Editing a minibinder against Cmr5

The target was Cmr5 from Cyanophyceae, a protein associated with the CRISPR type III-B/RAMP module.

Target sequence: MINYDPRKISIKVYTNLKDVKDSTQDSKHHDEQKNQAVELYTYIATWGLLRLKGEDAALVNQAQKQKVVRCFFKTLSQLVFPSDRSNPLEGLPGLDRLTQMSASEYLGVTGVALQVAREFSFWAESLYAKQKTNNV

The 83-residue starting minibinder: SSRVERIERIADEVRELVAELIAGGDINNRGIVSFVESQIELAARLQEDADPDDPEAQALAERTWLNALLTLRAYRAELRARQ

The site was mostly helical, formed by target residues Y41 to W47 and A103 to R118, with Y4 on a loop nearby. The binder faced it with helices 2 and 3. All structures and outcomes here were computed, not measured, and real binding may differ. Each mutant was made from, and compared with, the best design so far, called the current lead.

The first mutant combined S34->V and F35->Q on helix 2 with E78->S on helix 3. S34 had hydrogen-bonded to target Y4, G111 and Q115, F35 had rested against target L107 and T110, and E78 had hydrogen-bonded to target A103 and S104. The predicted outcome was a large loss of binding. No reliable complex emerged, and lost hydrogen bonds or lost aromatic packing could have been responsible.

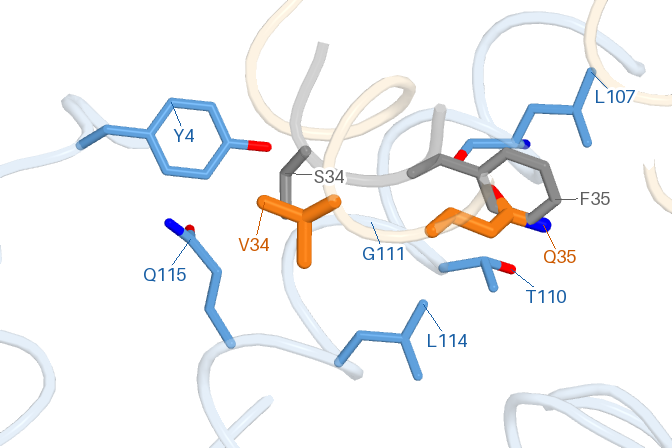
F35->Q and S34->V near target Y4, L107 and Q115, with old side chains gray, new ones orange and target residues blue. These views use one predicted model apiece and draw its polar contacts as dashes; a bond that most other predictions lack is treated as absent in the text.

G31->H replaced a helix 2 glycine that grazed target L107, G108, G111 and V112. This edit was predicted to be highly detrimental to binding. The binder could no longer be placed with confidence. Glycines let helices approach closely, and a ring probably crowded that approach.

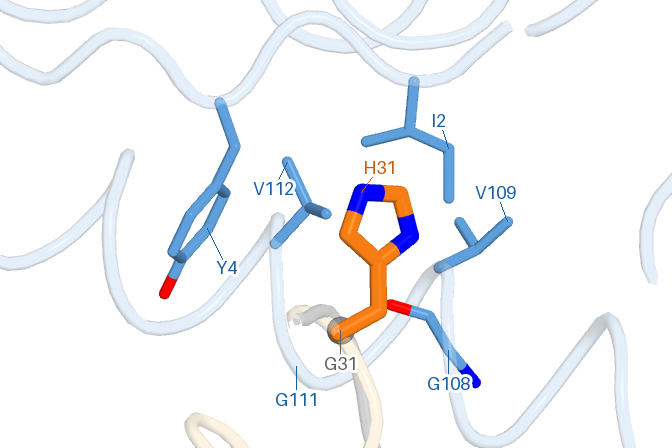
G31->H overlaid on the earlier pose, near target G108, G111 and V112.

L60->Q changed a helix 3 leucine that lay against target T46. Relative to the current lead, it improved predicted binding, and it was carried forward. Glutamine only brushed target T42 and T46, so the contacts did not explain the gain, though a polar group may have suited those threonines.

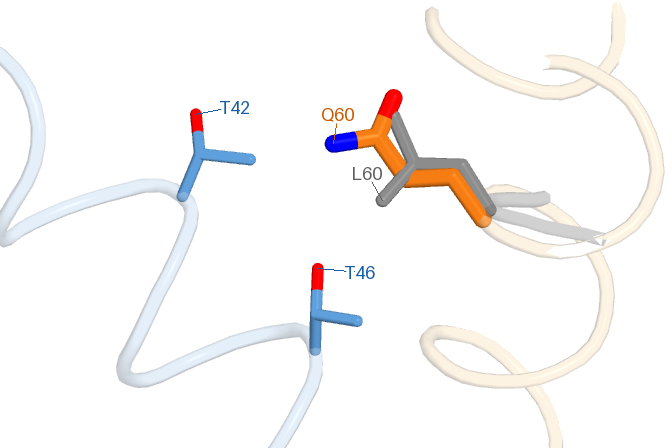
L60->Q beside target T42 and T46.

G31->L, R63->A and E78->R came together. G31 had sat near target G108 and G111, R63 on helix 3 had leaned on target T46 and W47, and E78 had bonded to the backbone of target A103 and S104. The computed verdict was strongly destabilizing for binding. With no dependable pose, crowding, lost packing and charge reversal all remained possible causes.

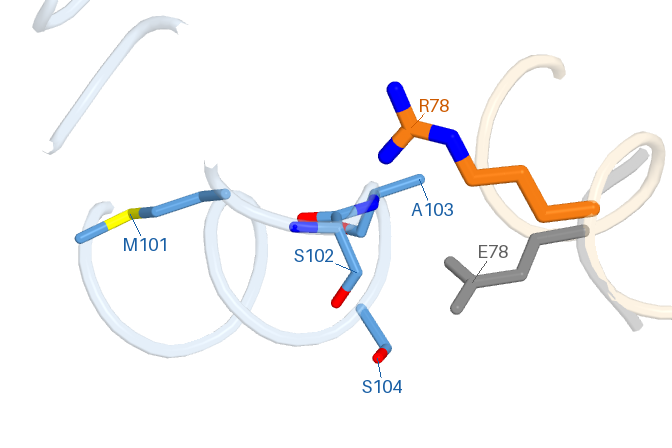
E78->R overlaid on the earlier pose, near target S102, A103 and S104.

S34->N and Y75->Q altered the serine bonded to target G111 and Q115 and a helix 3 tyrosine covering target S104 and L107. With both edits, binding was expected to be much poorer. The binder's placement became uncertain. Removing a ring from the target's leucine may have hurt, but neither edit was tested alone.

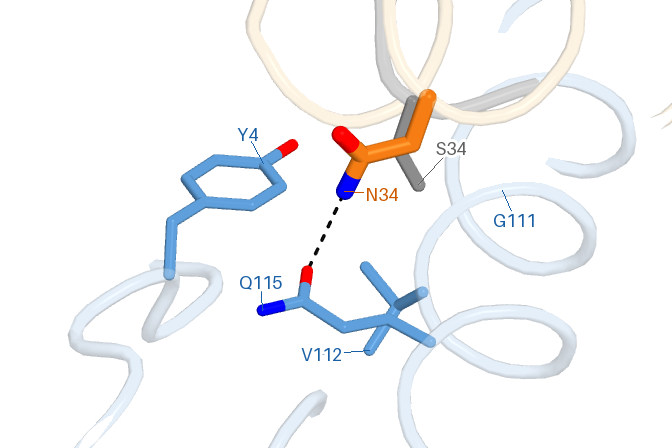
S34->N near target G111, V112 and Q115.

The next mutant carried G31->Y, F35->Q and E78->W. G31 and F35 had faced the target helix around L107 and G111, while E78 held its start. We would expect far weaker binding than the current lead's. No convincing complex formed, plausibly because the edits added bulk in a tight space while removing a ring at 35 and a carboxylate at 78.

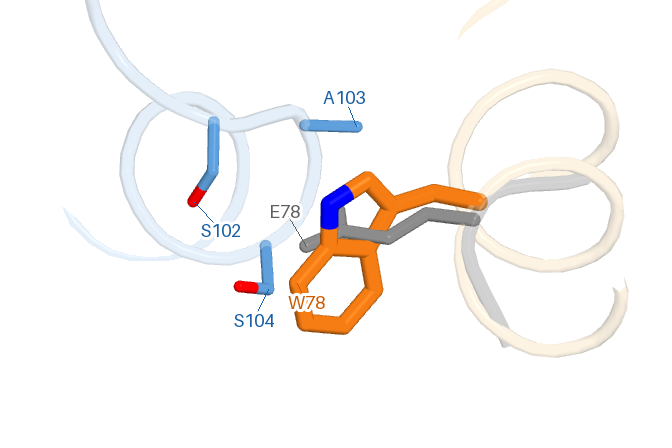
E78->W overlaid on the earlier pose, near target S102, A103 and S104.

S38->T and L42->M lay a turn apart on helix 2. S38 had touched target Y41 and L114, and L42 had touched target Y41 and T42. The modelled outcome was a large loss of binding. There was no trustworthy pose to show why such conservative edits cost so much.

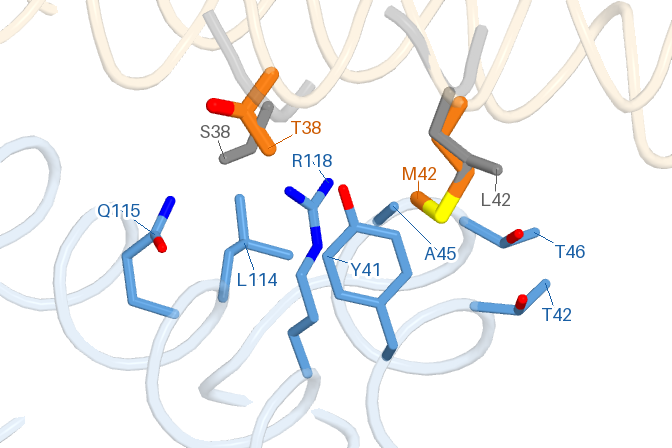
S38->T and L42->M near target Y41, T42 and L114.

G31->Q and Y75->F changed the glycine near target G108 and the ring over target S104 and L107. The pair was predicted to be detrimental to binding. Q31 met target G108 and V112, and F75 kept the tyrosine's partners, but binder L72 lost contact with target L107. Glutamine may have fitted only by nudging the helices apart.

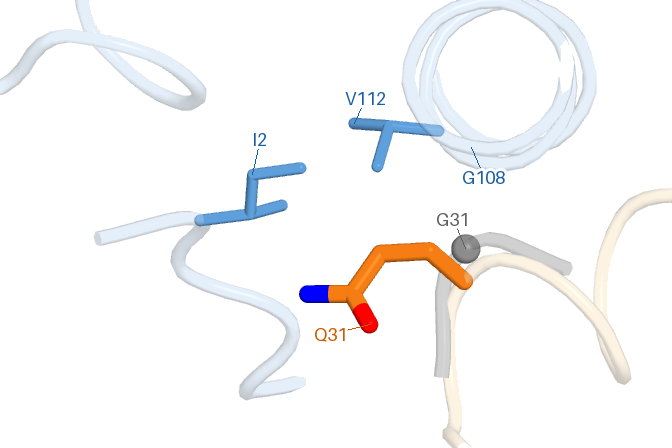
G31->Q beside target I2, G108 and V112.

R30->V and F35->Y were both on helix 2, where R30 had touched target Y4 and F35 had covered target L107, T110 and G111. Together they improved predicted binding, and this mutant became the current lead. V30 still met target Y4, while Y35 kept the old ring's contacts and also reached target L114. Broader aromatic coverage may have helped, although either edit could have supplied the gain.

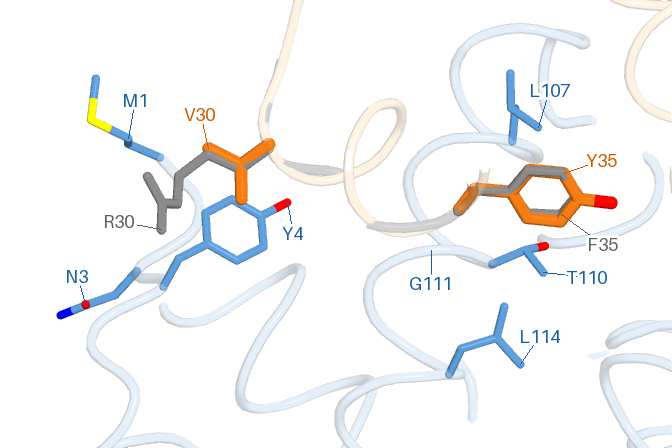
F35->Y and R30->V near target Y4, L107, T110 and L114.

S34->H replaced the serine that hydrogen-bonded to target Q115 and the backbone of target G111. The computed verdict was neutral for binding, and the edit was not kept. Histidine lay against both residues without those bonds, suggesting that packing could substitute for them.

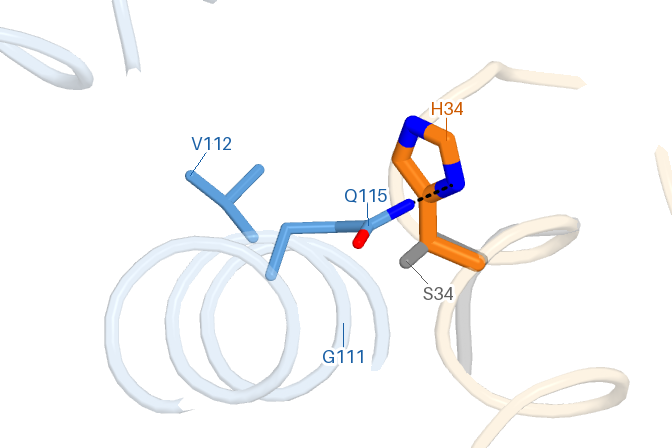
S34->H beside target G111, V112 and Q115.

E78->M changed the glutamate bonded to the backbone of target A103 and S104 and to that serine's side chain. With this edit alone, binding was expected to be much poorer. The binder had no well-defined position. A carboxylate suits the exposed backbone NH groups at the start of a helix, and methionine probably could not replace that cap.

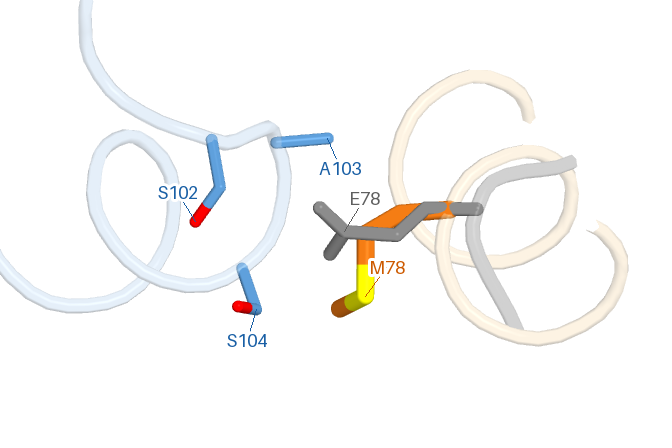
E78->M overlaid on the earlier pose, near target S102, A103 and S104.

S38->A was paired with Q60->R. S38 had touched target Y41 and L114 and bonded to target Q115, while Q60 skimmed target T42 and T46. We would expect this mutant to bind far more weakly than the current lead. Without a reliable complex, the lost hydroxyl could not be separated from the added charge.

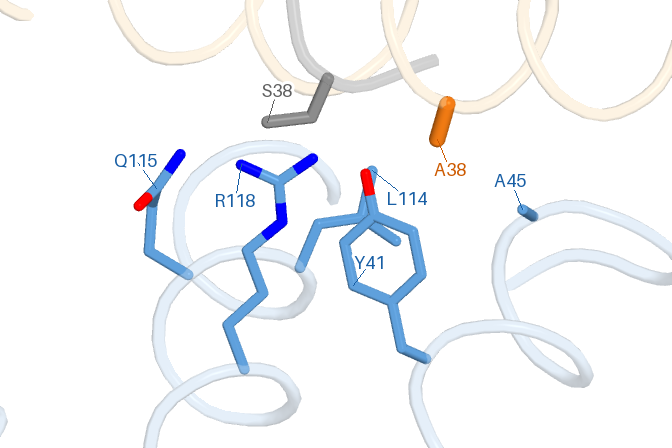
S38->A near target Y41, L114 and Q115.

G31->M and Y35->T changed the glycine facing target G108 and the ring spanning target L107 to L114. The predicted outcome was a large loss of binding. No credible pose remained, perhaps because bulk was added where space was scarce and removed where it had covered nonpolar surface.

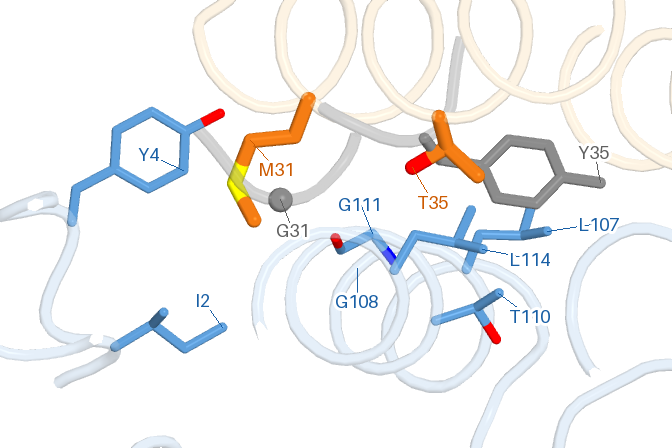
Y35->T and G31->M near target L107, G108, G111 and L114.

S34->M and S38->L came with T71->Q on helix 3. Both serines had hydrogen-bonded to target Q115, and T71 had only grazed target L107. The combination was predicted to be beneficial for binding and became the current lead. M34 lay across target G111, V112 and Q115. L38 met target L114, Q115 and R118, with a backbone hydrogen bond to target Y41, and Q71 reached target Y106. Wider packing probably outweighed the serines' lost bonds, though no single edit could be credited.

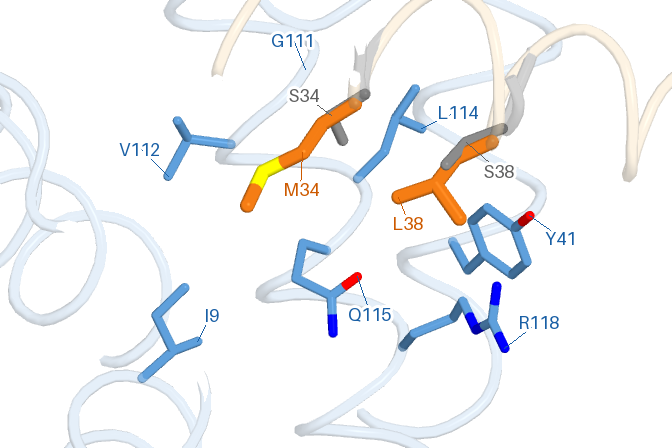
S38->L and S34->M near target Y41, V112, L114, Q115 and R118.

E8->R and E16->R, at helix 1 positions without lasting target contact, accompanied T64->V on helix 3. T64 had touched target A45 and hydrogen-bonded to target T46. The edits did essentially nothing to predicted binding and were dropped. The arginines stayed off the interface, V64 touched both of the threonine's partners, and binder L42 lost contact with target A45. Valine's similar shape may have been enough.

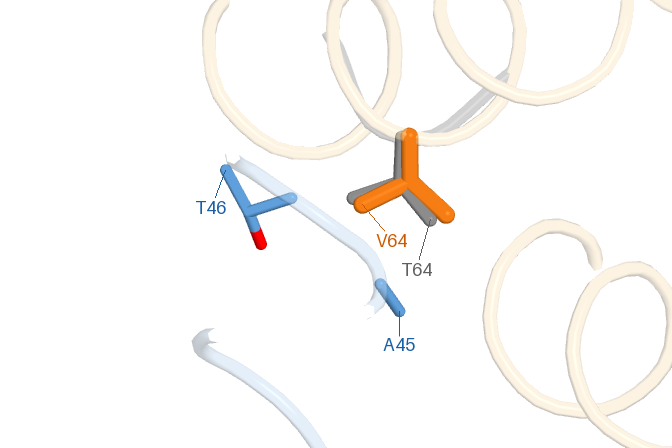
T64->V beside target A45 and T46.

V36->L enlarged a helix 2 residue that made no consistent contact with the target. The computed verdict was strongly destabilizing for binding. The complex became uncertain, which interface contacts did not explain. Leucine may have disturbed the binder's own helix packing.

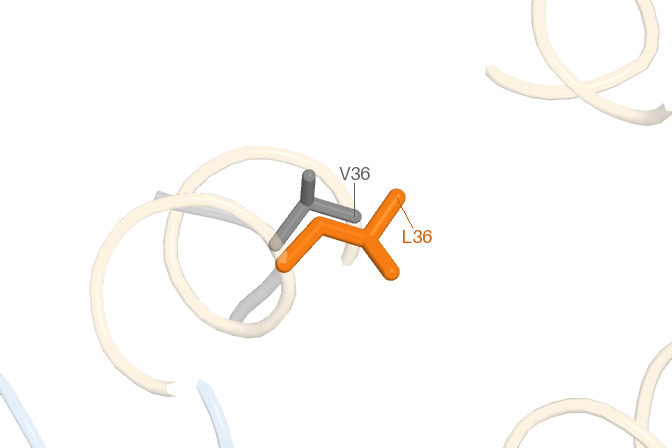
V36->L, with no target residue close enough to be drawn.

V30->M changed the valine resting on target Y4. With this edit, binding was expected to be comparable, and valine stayed. Methionine kept that contact. The backbone of binder G31 gained a hydrogen bond to target Y4, while that of binder L38 lost its bond to target Y41, possibly an even trade.

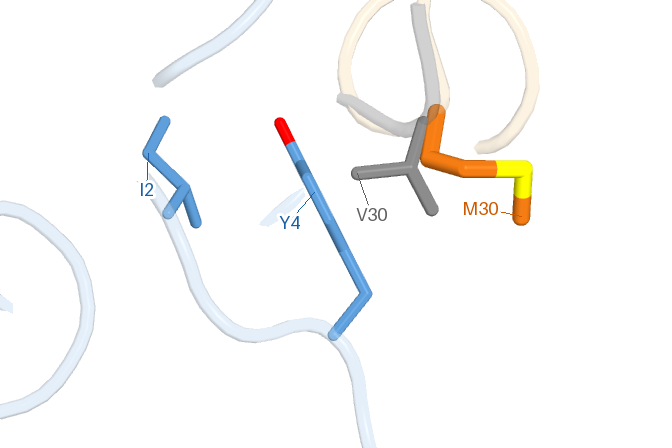
V30->M beside target I2 and Y4.

L42->M, on its own, replaced the leucine against target Y41, T42 and A45. We would expect binding on par with the current lead's, so leucine stayed. Methionine kept the same partners, and binder L46 and T64 gained packing against target T42 and T46, respectively. This cast suspicion on S38->T in the earlier pair, although the surrounding residues had since changed.

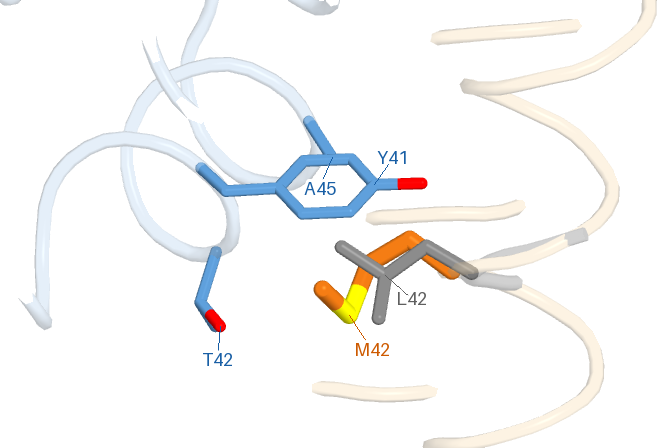
L42->M beside target Y41, T42 and A45.

The best design overall carried R30->V, S34->M, F35->Y, S38->L, L60->Q and T71->Q. Its interface was modelled with confidence, and its predicted binding was far better than the starting design's.

Final sequence: SSRVERIERIADEVRELVAELIAGGDINNVGIVMYVELQIELAARLQEDADPDDPEAQAQAERTWLNALLQLRAYRAELRARQ

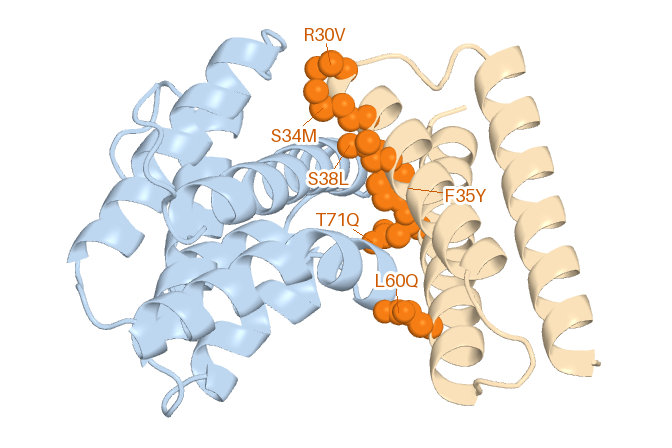
The final complex, with the target pale blue, the binder pale orange and side chains that differ from the start as orange spheres.

On binder helix 2, the predictions favored glycine at 31, opposite target G108 and G111, and an aromatic ring at 35, over target L107 and T110. Methionine at 34 and leucine at 38, introduced together, spread nonpolar contact around target V112 to R118, while E41 kept a salt bridge to target R118. Position 30 accepted valine or methionine, and 42 accepted leucine or, in the best design, methionine.

On helix 3, they favored glutamate at 78 to cap the target helix at A103 and S104, and glutamine over leucine at 60. The best design also placed Q71 against target Y106, L72 and Y75 against target L107, and R63 against target T46 and W47, though their separate contributions were untested. The clearest things to avoid were bulk at 31, loss of the carboxylate at 78 and leucine at 36. Nonaromatic polar residues at 35 and threonine or alanine at 38 also fared poorly in the predictions, but were only tried alongside other edits.